Client: The target is the UPF0250 protein H0V34_15105 from a Gammaproteobacteria bacterium, possibly just one domain of it: MTDDVQTESALKFPCDFPIKIVGHAKGHLREKVVEIIGHHVEELPDTAVTSRFSRHGKYESITAVVPASSRRQLDDIYREISACQSVIMAI

The starting nanobody is: QVQLQESGGGLVQPGGSLRLSCAASGTSFDGYVMGWYRQAPGKERELVASILGDGETFYAESVEGRFTISRDNVKNTLYLQMNSLKPEDTAMYYCRDFESGSWGQGTQVTVSS

Structure prediction before any mutation:
Amino acid sequence: MTDDVQTESALKFPCDFPIKIVGHAKGHLREKVVEIIGHHVEELPDTAVTSRFSRHGKYESITAVVPASSRRQLDDIYREISACQSVIMAI
Amino acid sequence: QVQLQESGGGLVQPGGSLRLSCAASGTSFDGYVMGWYRQAPGKERELVASILGDGETFYAESVEGRFTISRDNVKNTLYLQMNSLKPEDTAMYYCRDFESGSWGQGTQVTVSS
């Protein structure tokens, strides 16, 4: 097998991959997410990142549509996002 | 603190379906962020589905359209409906309470022809 990505998922690269992040509302989540993704991709337009808050303002939910070139790149992004203390989950 | 117990795993053929349950005890999980993870042999645990306190749901790209997370606050139970199962879905499945960080003990799902 020449590419392990297809064994673990049906993703074909390159693609625009939506990463969904939930974190604490006062953790500067959007800024952190944009910074982290910028370590792995050259350009992420502002329109690729949307944010909303939960009903009681406790959580912030972010969707970042990432121009991903490989499964390894995505895994590295998830790992770095998940290590952020303000992040509850990335999916 | 909530205590979690998964059930509903088993052996299923490709294309089949399973419904996992995660019974929570100790306190109500109403309003909690909850999720399902899976771990295949030799791989890291990955989040496949989550549900926020307001009922909004999120899915990993690899399972979107096939898996559905839900909860029943009366039964204090989290569910994962898994349809169109594939061999790559084979894993130990865990539920997680993101408020406390608690994990269940896991339930095995095996998809094999």

What is the site like?

Consultant: The target's strands present hydrophobic Phe17, Val22, Tyr59, Ile88, Met89 and Ile91 alongside Lys20, His24, Arg52 and Ser61. Its loops add Arg55 and Lys58. Numbering is sequential along each chain, not by an antibody scheme. All structures and binding effects here come from computation, not measurement.

Client: With p.Val33Thr in CDR1 and p.Glu56Asn in CDR2, would you expect a stronger or weaker binder?

Consultant: Much weaker, with no reliable pose predicted. In the parent sequence, our best design so far, Val33 rests against target Tyr59 and Glu56 forms a salt bridge with target Arg52. Threonine adds polarity and asparagine removes the charge, so either could be responsible.

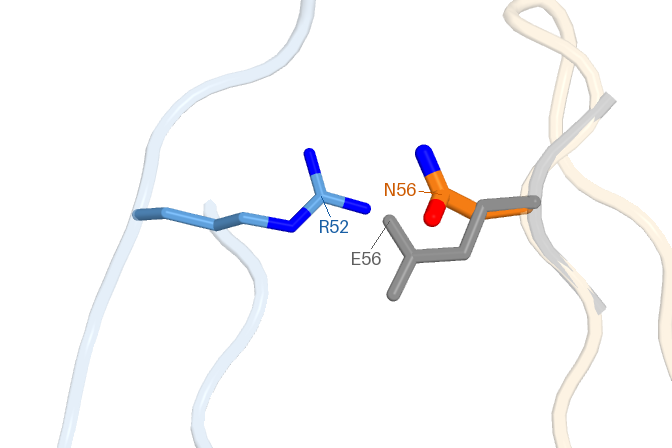
Binder p.Glu56Asn overlaid on the parent's pose near target Arg52, with old side chains gray, new ones orange and target residues blue. Each close-up shows one of several predicted models, with close polar atoms joined by dashes; the text goes by what most predictions agree on, which may be fewer bonds.

Client: Is binding impaired by p.Asp54Pro in CDR2 with p.Phe98Val in CDR3?

Consultant: Yes, severely, by prediction. The parent's Asp54 only grazes target Arg55, while its Phe98 lies against target Ile88 and Met89. The variant has no dependable pose. Proline may distort the loop, or valine may be too short; this design cannot separate them.

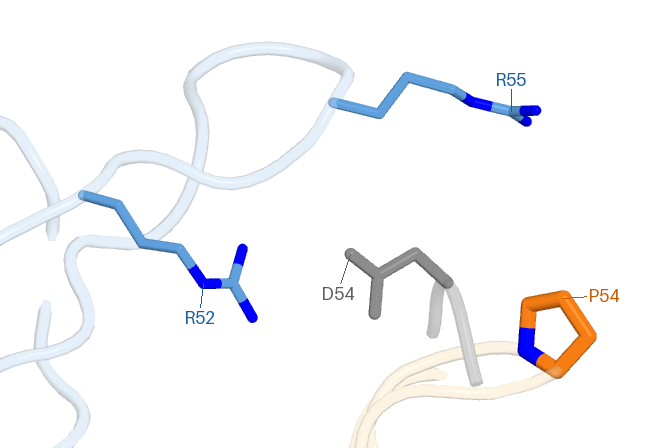
Binder p.Asp54Pro overlaid on the parent's pose near target Arg52 and Arg55.

Client: Is p.Phe98Asn alone deleterious to binding?

Consultant: Yes, it is predicted to be highly deleterious, leaving the pose uncertain. A small polar amide is presumably a poor replacement for the ring covering the target's greasy Ile88 and Met89.

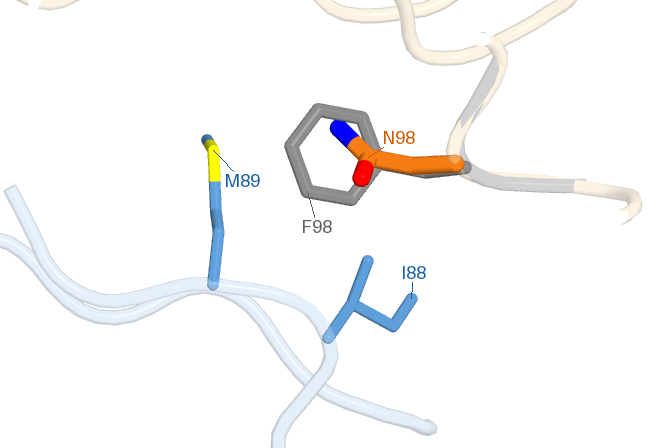
Binder p.Phe98Asn overlaid on the parent's pose near target Ile88 and Met89.

Client: Would p.Ser100Arg in CDR3 make a stronger or weaker binder?

Consultant: Stronger, as modelled, and this design becomes the parent sequence. Neither serine nor arginine touches the target consistently, so the contacts don't explain the gain.

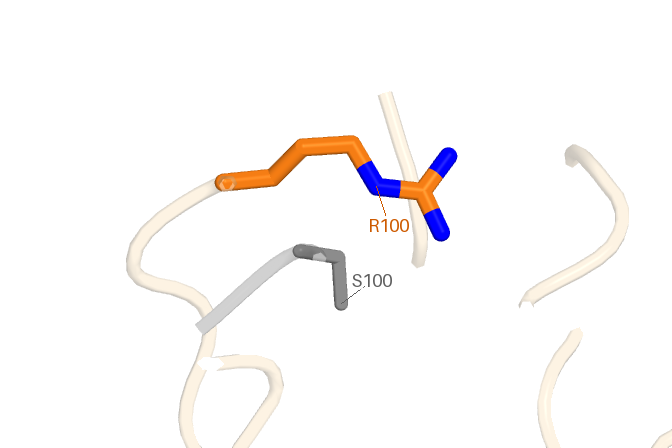
Binder p.Ser100Arg, with no target residue near enough to draw.

Client: Does p.Leu52Ser in CDR2 with p.Glu99Tyr in CDR3 impair binding?

Consultant: Yes, the prediction is far worse, with no trustworthy pose. The parent's Leu52 nestles against target Val22 and Tyr59, and its Glu99 brushes target His24 and Tyr59. Serine gives up hydrophobic surface while tyrosine swaps charge for bulk, and either might do the damage.

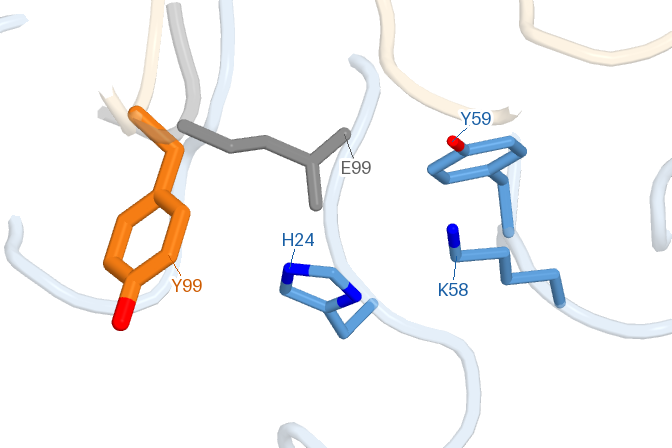
Binder p.Glu99Tyr overlaid on the parent's pose near target His24, Lys58 and Tyr59.

Client: Is p.Glu99Met deleterious on its own?

Consultant: Yes, markedly so in the model, which finds no convincing pose. Methionine has similar length but no carboxylate, suggesting that the acidic group matters despite its light contact with the target.

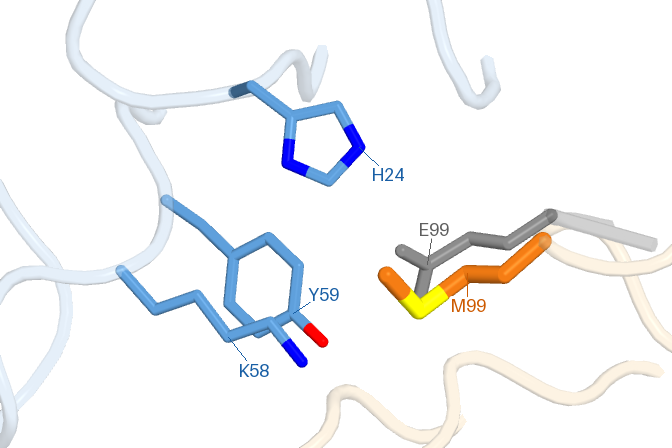
Binder p.Glu99Met overlaid on the parent's pose near target His24, Lys58 and Tyr59.

Client: And p.Glu99Arg: stronger or weaker?

Consultant: Far weaker, by prediction. Arginine finds no lasting contact, and the backbone hydrogen bond between binder Asp54 and target Arg55 disappears. A positive charge may be unwelcome near target His24 and Lys58.

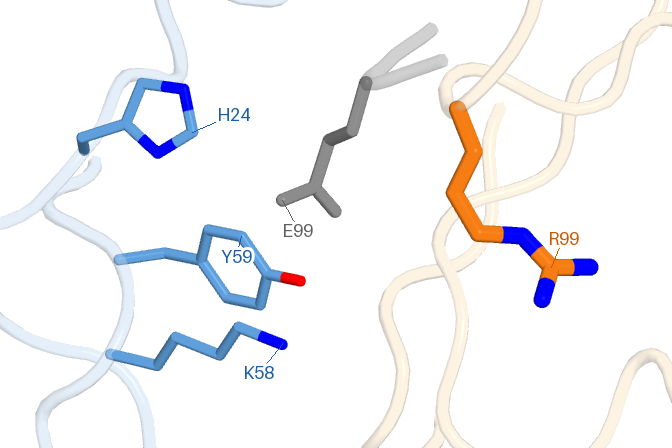
Binder p.Glu99Arg near target His24, Lys58 and Tyr59.

Client: Is binding impaired by p.Gly53Pro with p.Thr57Ala, both in CDR2?

Consultant: Not at all; predicted binding is enhanced, and both mutations enter the parent sequence. Binder position 53 trades a backbone hydrogen bond to target Tyr59 for proline packing against that residue. Position 57 makes no stable contact either way. Binder Glu99 settles against target His24, Tyr59 and Ile88, while binder Leu52 leaves target Tyr59 and the Asp54 backbone bond to target Arg55 goes. Proline may stiffen the loop usefully, but neither mutation can be credited alone.

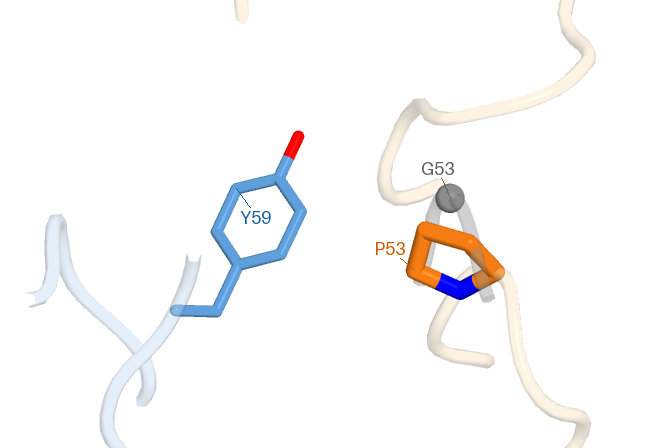
Binder p.Gly53Pro beside target Tyr59.

Client: Is p.Phe98Ile deleterious?

Consultant: No, it is computed to be advantageous, and it is carried forward. Isoleucine keeps the ring's partners, target Ile88 and Met89. Elsewhere, binder Tyr59 gains a backbone hydrogen bond to target Lys20 and binder Glu61 meets target Phe17, though binder Glu99 no longer packs against target His24. A more compact hydrophobic residue may let the nanobody seat better.

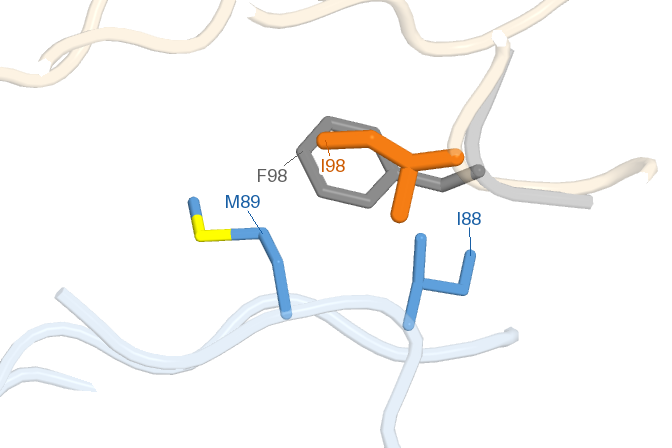
Binder p.Phe98Ile beside target Ile88 and Met89.

Client: Would you call the result of p.Glu99Ser stronger or weaker?

Consultant: Weaker, according to the prediction. Serine retains the hydrogen bond to target Tyr59 but loses glutamate's packing against that residue and target Ile88. The bond alone seems insufficient without glutamate's reach or charge.

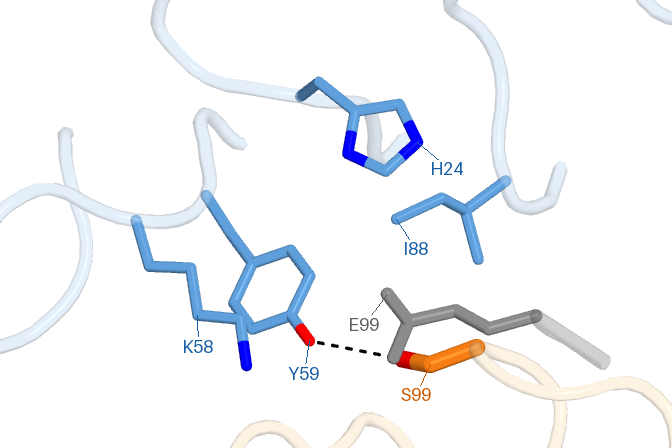
Binder p.Glu99Ser near target His24, Lys58, Tyr59 and Ile88.

Client: Does p.Leu52Phe impair binding?

Consultant: Yes, predicted binding is badly impaired. Leucine touches target Val22, and phenylalanine also reaches target Tyr59 and Met89. However, binder Gly31 in CDR1 loses its backbone hydrogen bonds to target Lys58 and Tyr59, and binder Glu99 comes away from target Ile88. The ring probably makes room for itself at the expense of better interactions.

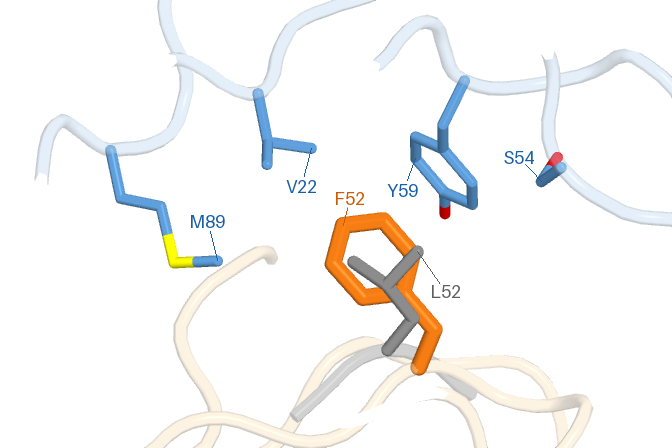
Binder p.Leu52Phe among target Val22, Ser54, Tyr59 and Met89.

Client: Is p.Ser50Ala in CDR2 deleterious?

Consultant: No, it is predicted to be neutral, and the parent sequence keeps serine. Both small residues sit against target Met89, so the hydroxyl appears dispensable.

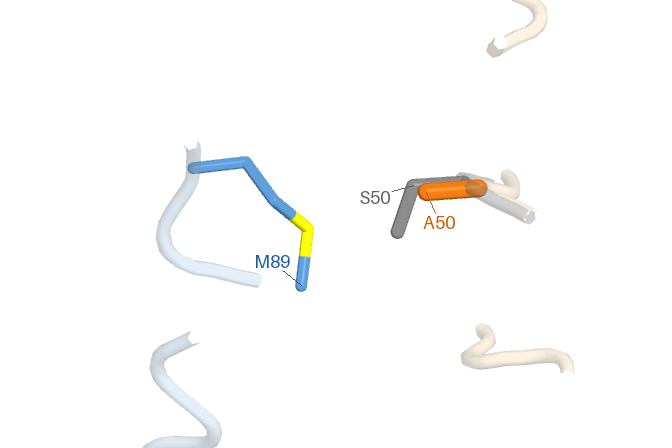
Binder p.Ser50Ala beside target Met89.

Client: Does p.Ser50Arg give a stronger or weaker binder?

Consultant: A much weaker one is expected, and no credible pose emerges. The space against target Met89 that accepts serine or alanine is probably too tight and hydrophobic for a long, charged side chain.

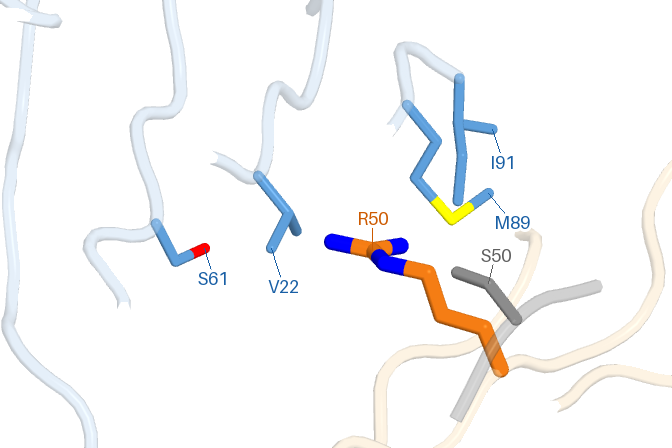
Binder p.Ser50Arg overlaid on the parent's pose near target Val22, Ser61, Met89 and Ile91.

Client: Is binding impaired by p.Glu99Phe?

Consultant: Yes, heavily in the model, and the pose is unresolved. Glutamate hydrogen-bonds to target Tyr59 while leaning on it and on target Ile88. Phenylalanine offers hydrophobic surface but neither that bond nor the charge, and it may be too bulky.

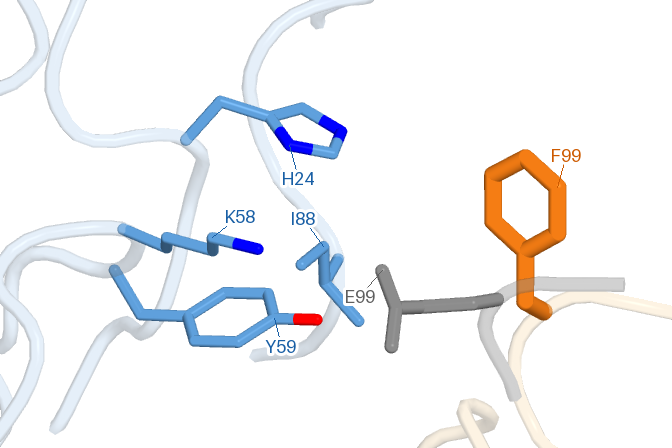
Binder p.Glu99Phe overlaid on the parent's pose near target His24, Lys58, Tyr59 and Ile88.

Client: Is p.Tyr59Met, in the binder's CDR2, deleterious?

Consultant: No, the computed effect is neutral, and tyrosine stays. This position hydrogen-bonds to target Lys20 through the backbone, which methionine does too. That likely explains the tolerance.

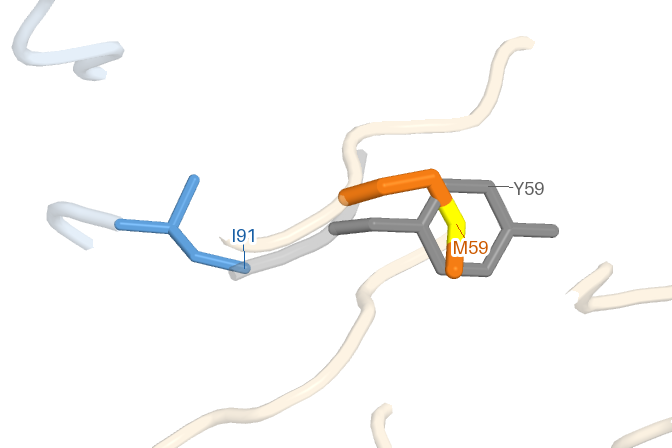
Binder p.Tyr59Met near target Ile91.

Client: Would p.Ile98Leu be stronger or weaker?

Consultant: Neither; predicted binding is comparable, and isoleucine is retained. Leucine holds on to target Met89 but not Ile88, suggesting some latitude in the shape of this hydrophobic side chain.

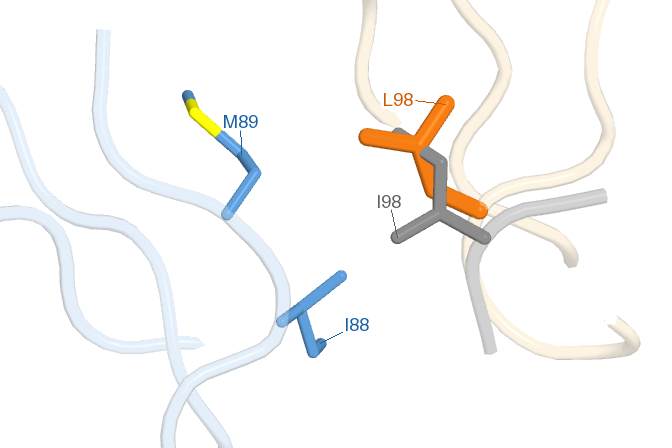
Binder p.Ile98Leu near target Ile88 and Met89.

Client: Which design is best overall?

Consultant: The one with p.Gly53Pro, p.Thr57Ala, p.Phe98Ile and p.Ser100Arg. It is predicted to bind far better than the starting nanobody, with a confidently modelled interface. Its sequence is: QVQLQESGGGLVQPGGSLRLSCAASGTSFDGYVMGWYRQAPGKERELVASILPDGEAFYAESVEGRFTISRDNVKNTLYLQMNSLKPEDTAMYYCRDIERGSWGQGTQVTVSS

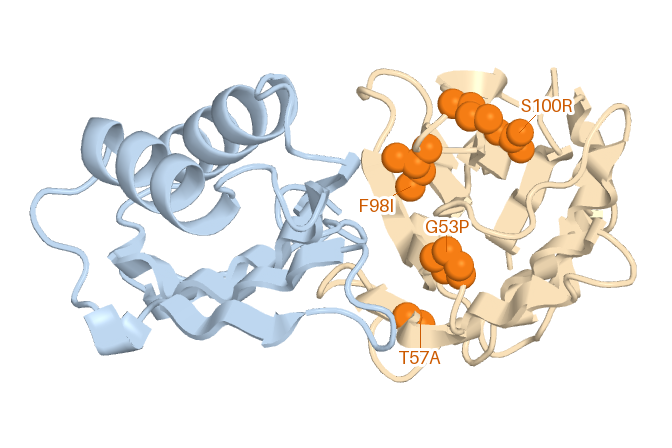
The final complex, with the target pale blue, the binder pale orange and the changed side chains as orange spheres.

Client: So what does this target want from a binder?

Consultant: The predictions favor well-sized hydrophobic cover for its strands. That means isoleucine or leucine at binder position 98 over target Met89, leucine at 52 against target Val22, and serine or alanine at 50. Binder Leu47, Phe58 and Ala60 extend the cover across target Val22, Met89 and Ile91, though no mutation probes them.

Around target Tyr59, they favor binder Glu99, which both hydrogen-bonds and packs, and which outperforms every single replacement tried. Binder Val33 and Pro53 also rest there, and binder Gly31 supplies backbone bonds. At the rim, binder Glu56 and Glu64 pair with target Arg52 and Lys20, although their individual worth is untested. Binder Pro53 and Ala57 are favored as a pair, and Arg100 for reasons that remain unclear.

The predictions argue against polar asparagine at binder position 98, arginine at 50, phenylalanine at 52, and giving up the glutamate at 99.